Researcher: The target is an archaeal metallo-beta-lactamase domain-containing protein: MKASITILVDNRTKLNNIRTEWGLSIHINTADFNILFDTGPSWKSLYENAQNLGIDLSEIDFIVISHWHRDHSGALSNLINFLESKGKEFKVIVPPTSFSYPWMIEARTPFTFSDNILTTGTLPEIIPEQSLILRSRQGPMVLVGCSHPGLDRILERVCSITGSKNIFAVIGGYHIGLAEARFVKEIFEKFNVSMVGPCHCTSDDAIEFLKKAFGNRFIEIYTGKRLDIELA

The starting binder is a nanobody: QVQLQESGGGLVQAGGSLRLSCAASGSILSGGRMTWYRQAPGKQREWVATMKRSGTTYYASSVEGRFTLSRDNAKNTVYLQMNSLKPEDTAVYYCNLLRLLERYWGQGTQVTVSS

How does it sit?

Modeller: Every structure and outcome here is a computed prediction, with nothing measured experimentally. Numbering is sequential along each chain, without an antibody scheme. The binder's basic side chains R33, R99 and R103 form salt bridges with target D61, E89 and D32, respectively. CDR2 lies by target N29, N34 and E59, while the CDR3 leucines L98, L100 and L101 cover a surface rich in phenylalanines.

Researcher: What does L100M do in the binder?

Modeller: L100 rests against target D61, F62, E89, F90 and K91. The mutant ranks lower than the start. Its pose is uncertain, but flexible methionine may fit this patch less well than branched leucine.

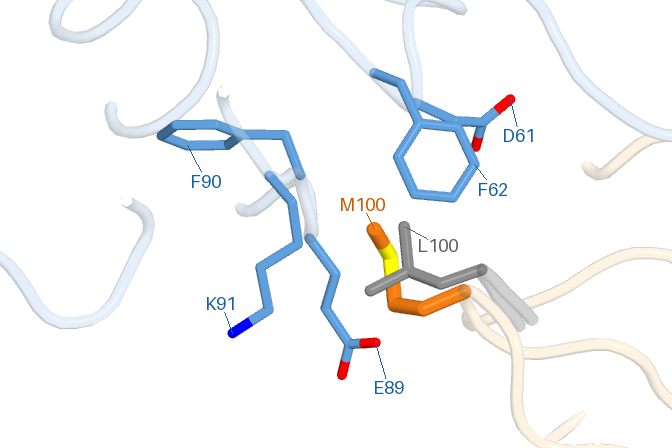
L100M beside target D61, F62, E89, F90 and K91, with the old side chain gray, the new one orange and target residues blue. Only one of the repeated predictions is pictured each time, with dashes for its possible hydrogen bonds; the text counts only contacts that most of the models share.

Researcher: And L98Q+L100F?

Modeller: Along with L100, this replaces L98, which lies against target D32 and F33. The pair is expected to hurt badly, and no reliable pose emerges. Glutamine may give up nonpolar contact and phenylalanine may crowd its site, but their effects cannot be separated.

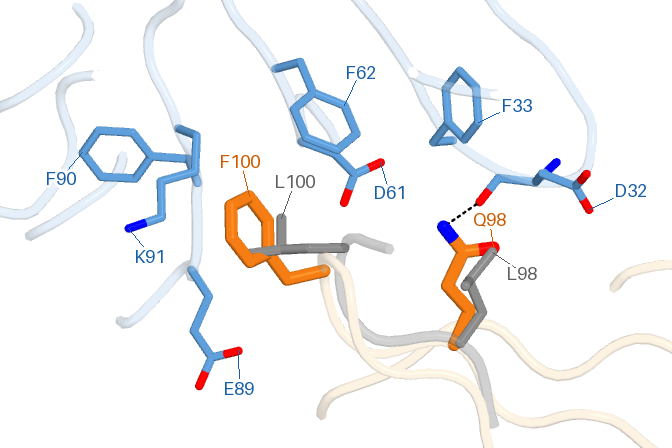
L98Q+L100F with target D32, F33, D61, F62, E89, F90 and K91.

Researcher: What about R33K+K52D?

Modeller: R33, in CDR1, pairs with target D61, touches D32 and F33, and hydrogen-bonds to N34 and the backbone of T30, A31 and D32. Binder K52, in CDR2, hydrogen-bonds to target N29 and N34 and touches E59. This mutant ranks far lower, without a dependable placement. Lysine offers fewer hydrogen bonds than arginine, and aspartate may be repelled by target E59; either could contribute.

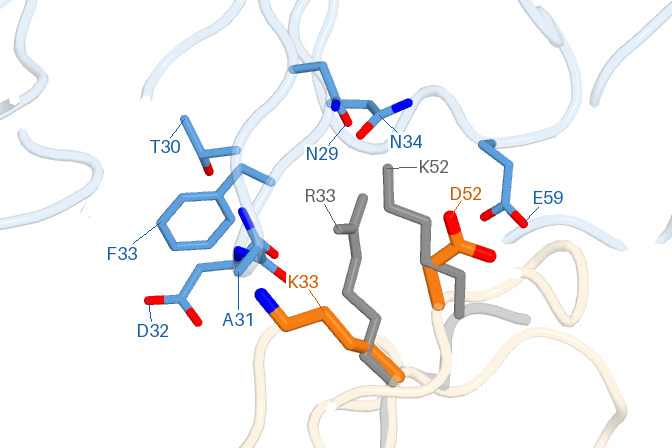
R33K+K52D laid onto the starting pose, with target N29, T30, A31, D32, F33, N34 and E59.

Researcher: How does R33T+R103Q fare?

Modeller: It replaces the arginines paired with target D61 and D32, and it ranks lower, so the start remains the current lead. The new contacts are unclear, though removing two salt bridges together is a plausible cost.

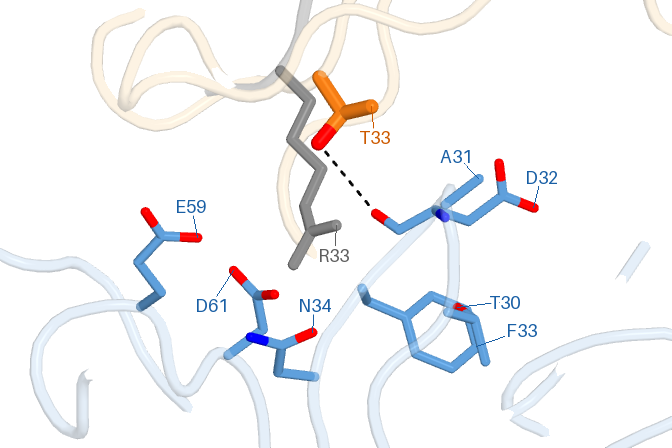
The R33T change with target T30, A31, D32, F33, N34, E59 and D61.

Researcher: What happens with Y58G?

Modeller: Y58, in CDR2, only grazes target N29. The change is expected to hurt greatly and leaves the pose unresolved. That faint contact does not explain the drop; perhaps glycine loosens the binder's local structure.

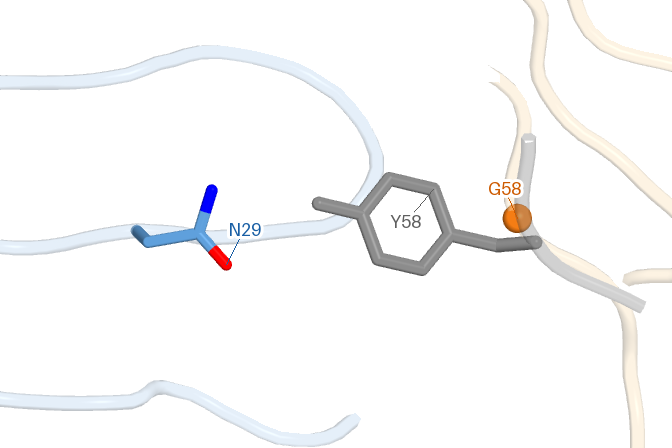
Y58G beside target N29.

Researcher: And K52R+R53S?

Modeller: K52 meets target N29, N34 and E59, while neighbouring R53 touches target K88 and hydrogen-bonds to the backbone of K86. The mutant ranks higher and becomes the current lead. R52 keeps lysine's contacts and adds a salt bridge to target E59, while S53 has no consistent partner. Elsewhere, binder W47 meets target M1, and Y58 hydrogen-bonds to target N29 and rests on A31, although binder S54 loses its hydrogen bonds to target E59. Arginine's broad charged tip probably suits this acidic site, but neither change is tested alone.

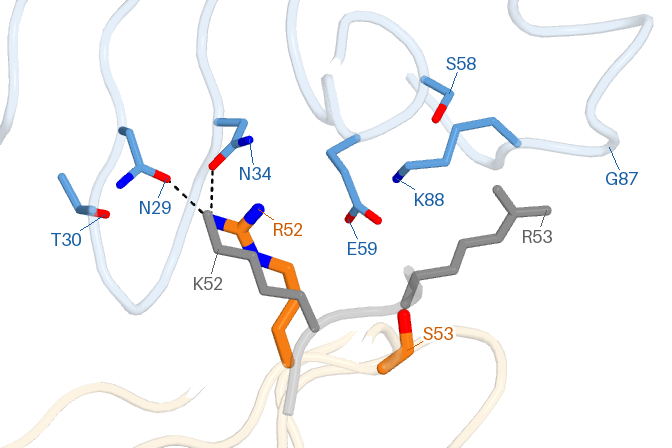
K52R+R53S with target N29, T30, N34, S58, E59, G87 and K88.

Researcher: What does R33T do on that background?

Modeller: Here R33 pairs with target D61, lies along A31, D32 and F33, and hydrogen-bonds to the backbone of the first two. The change is expected to help and is carried forward. T33 only brushes target A31 and D32, but binder R52 gains contact with target D32 and F33 and a hydrogen bond to the T30 backbone. Binder L98 loses touch with target F33. A smaller residue may make room for R52. The earlier R33T+R103Q lacks both R52 and R103, which could explain the different outcome.

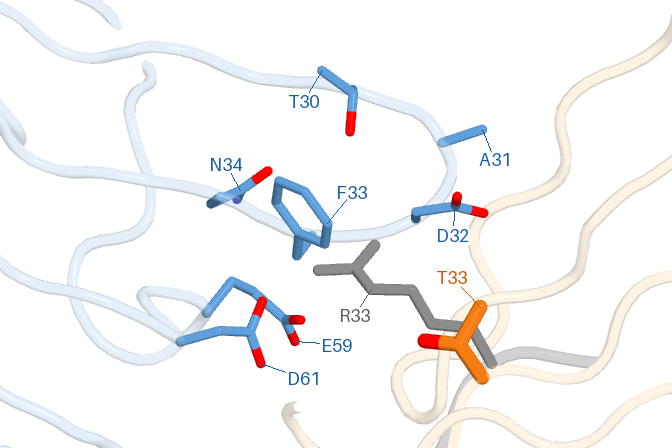
R33T with target T30, A31, D32, F33, N34, E59 and D61.

Researcher: How about Y58F?

Modeller: Y58 now hydrogen-bonds to target N29 and leans on A31. Phenylalanine ranks lower than the current lead. Its ring touches target T30 and A31, and binder T33 gains a hydrogen bond to the target's D32 backbone, but the bond to N29 is gone. That suggests the hydroxyl matters.

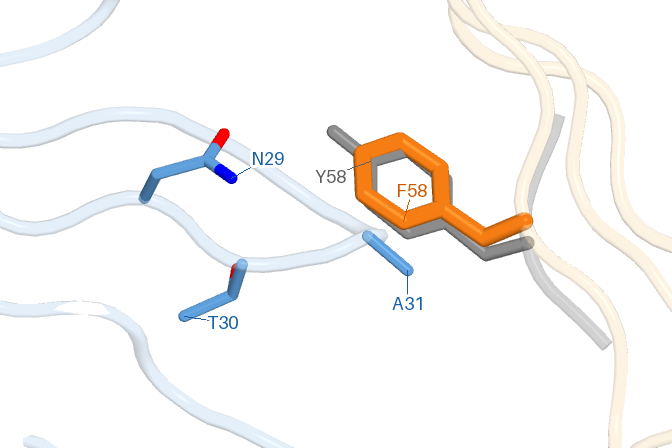
Y58F beside target N29, T30 and A31.

Researcher: And Y58N?

Modeller: This replaces the same tyrosine at target N29 and A31, and the mutant ranks far lower. Its placement is unreliable. Asparagine is polar but short, so with the glycine and phenylalanine results, I infer that both ring and hydroxyl contribute.

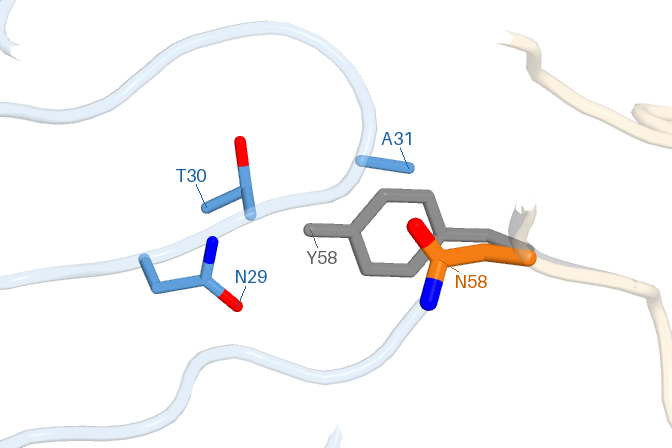
Y58N laid onto the current lead's pose, with target N29, T30 and A31.

Researcher: What does G31R do?

Modeller: G31, in CDR1, has no lasting contact with the target. With arginine the design ranks higher and becomes the current lead. R31 only skims target E89, so direct contacts explain little; attraction to the acidic surface is one possibility.

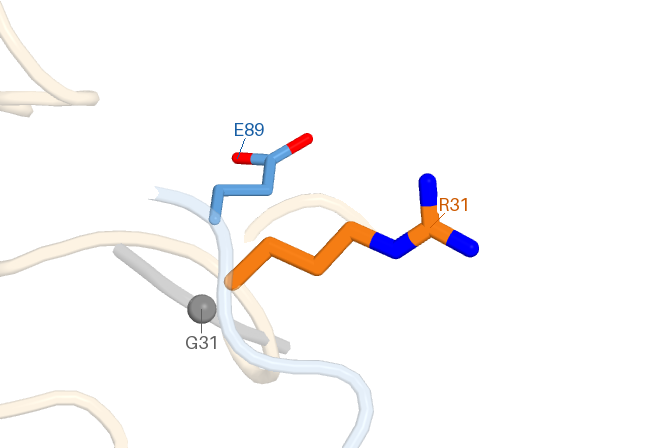
G31R beside target E89.

Researcher: What about R99H?

Modeller: R99, in CDR3, forms a salt bridge with target E89. The mutant ranks about level, so R99 stays. Histidine hydrogen-bonds to that glutamate and sits against it, while binder L100 loses contact with target F62 and K91. The new interactions may roughly offset the losses.

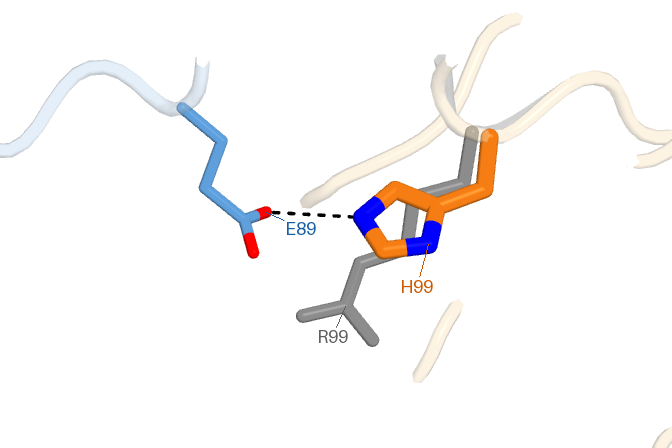
R99H beside target E89.

Researcher: How does S54K fare?

Modeller: In the current lead, S54 again hydrogen-bonds to target E59. The ranking is essentially unchanged, and serine is kept. Lysine forms a salt bridge with target D56, hydrogen-bonds to S58 and touches E59. These gains may merely repay the lost bond and the cost of restraining a long side chain.

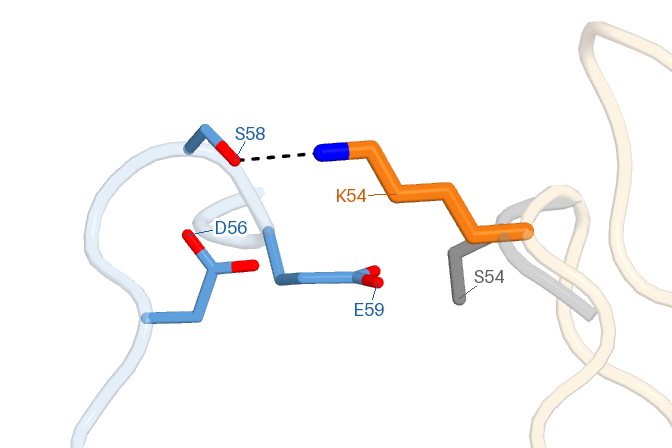
S54K with target D56, S58 and E59.

Researcher: And R52H?

Modeller: R52 now forms salt bridges with target E59 and D61, hydrogen-bonds to N34 and the E59 backbone, and lies against D32 and F33, with the target's positive K88 nearby. Histidine is expected to hurt severely. It touches target E59 and hydrogen-bonds to D61, while binder T33 settles against target D32. Being shorter and mostly neutral, histidine probably cannot sustain arginine's network.

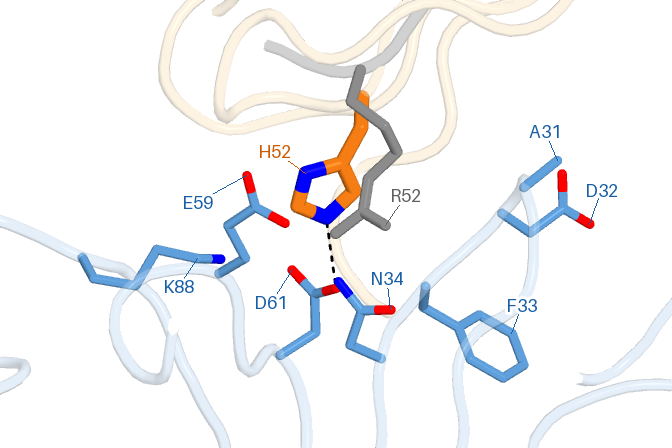
R52H with target A31, D32, F33, N34, E59, D61 and K88.

Researcher: What happens with L100Y+R103E?

Modeller: L100 contacts target F62, E89, F90 and K91, and binder R103 pairs with target D32. The mutant ranks far lower, with no trustworthy pose. Tyrosine may be too bulky and glutamate may repel target D32, but the drop cannot be assigned to either alone.

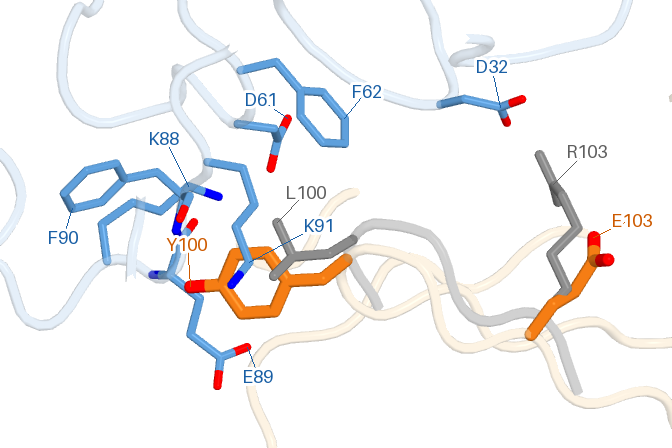
L100Y+R103E laid onto the current lead's pose, with target D32, D61, F62, K88, E89, F90 and K91.

Researcher: Which design is best overall?

Modeller: The one carrying G31R+R33T+K52R+R53S. It ranks far higher than the start, and its predicted interface has moderate confidence. Its sequence is: QVQLQESGGGLVQAGGSLRLSCAASGSILSRGTMTWYRQAPGKQREWVATMRSSGTTYYASSVEGRFTLSRDNAKNTVYLQMNSLKPEDTAVYYCNLLRLLERYWGQGTQVTVSS

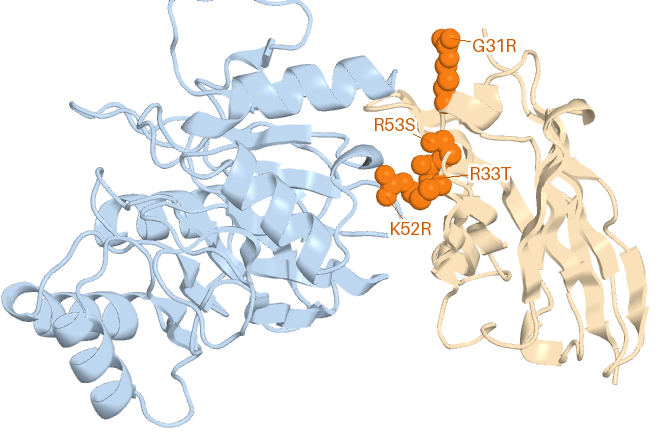
The whole final complex, with the target pale blue, the binder pale orange and side chains that differ from the start as orange spheres.

Researcher: What does this target want from a binder?

Modeller: The predictions favor arginine at binder position 52, reaching target N34, E59 and D61, with a small residue such as threonine at binder position 33 once that arginine is present. They favor tyrosine at 58, with its ring on target A31 and a hydrogen bond to N29, and arginine at 31, near target E89.

In CDR3, they favor keeping leucine at 100 against target F62 and F90. Binder L98 and R103 meet target D32 but are only changed in pairs, and L101, on target F62 and F111, is untested, so the case for those is less direct. Binder positions 54 and 99 tolerate lysine and histidine, respectively.

The predictions argue against histidine at 52, methionine at 100, and losing the ring or hydroxyl at 58. Acidic residues at 52 or 103 and aromatic ones at 100 also look unfavorable, though that evidence comes only from paired changes.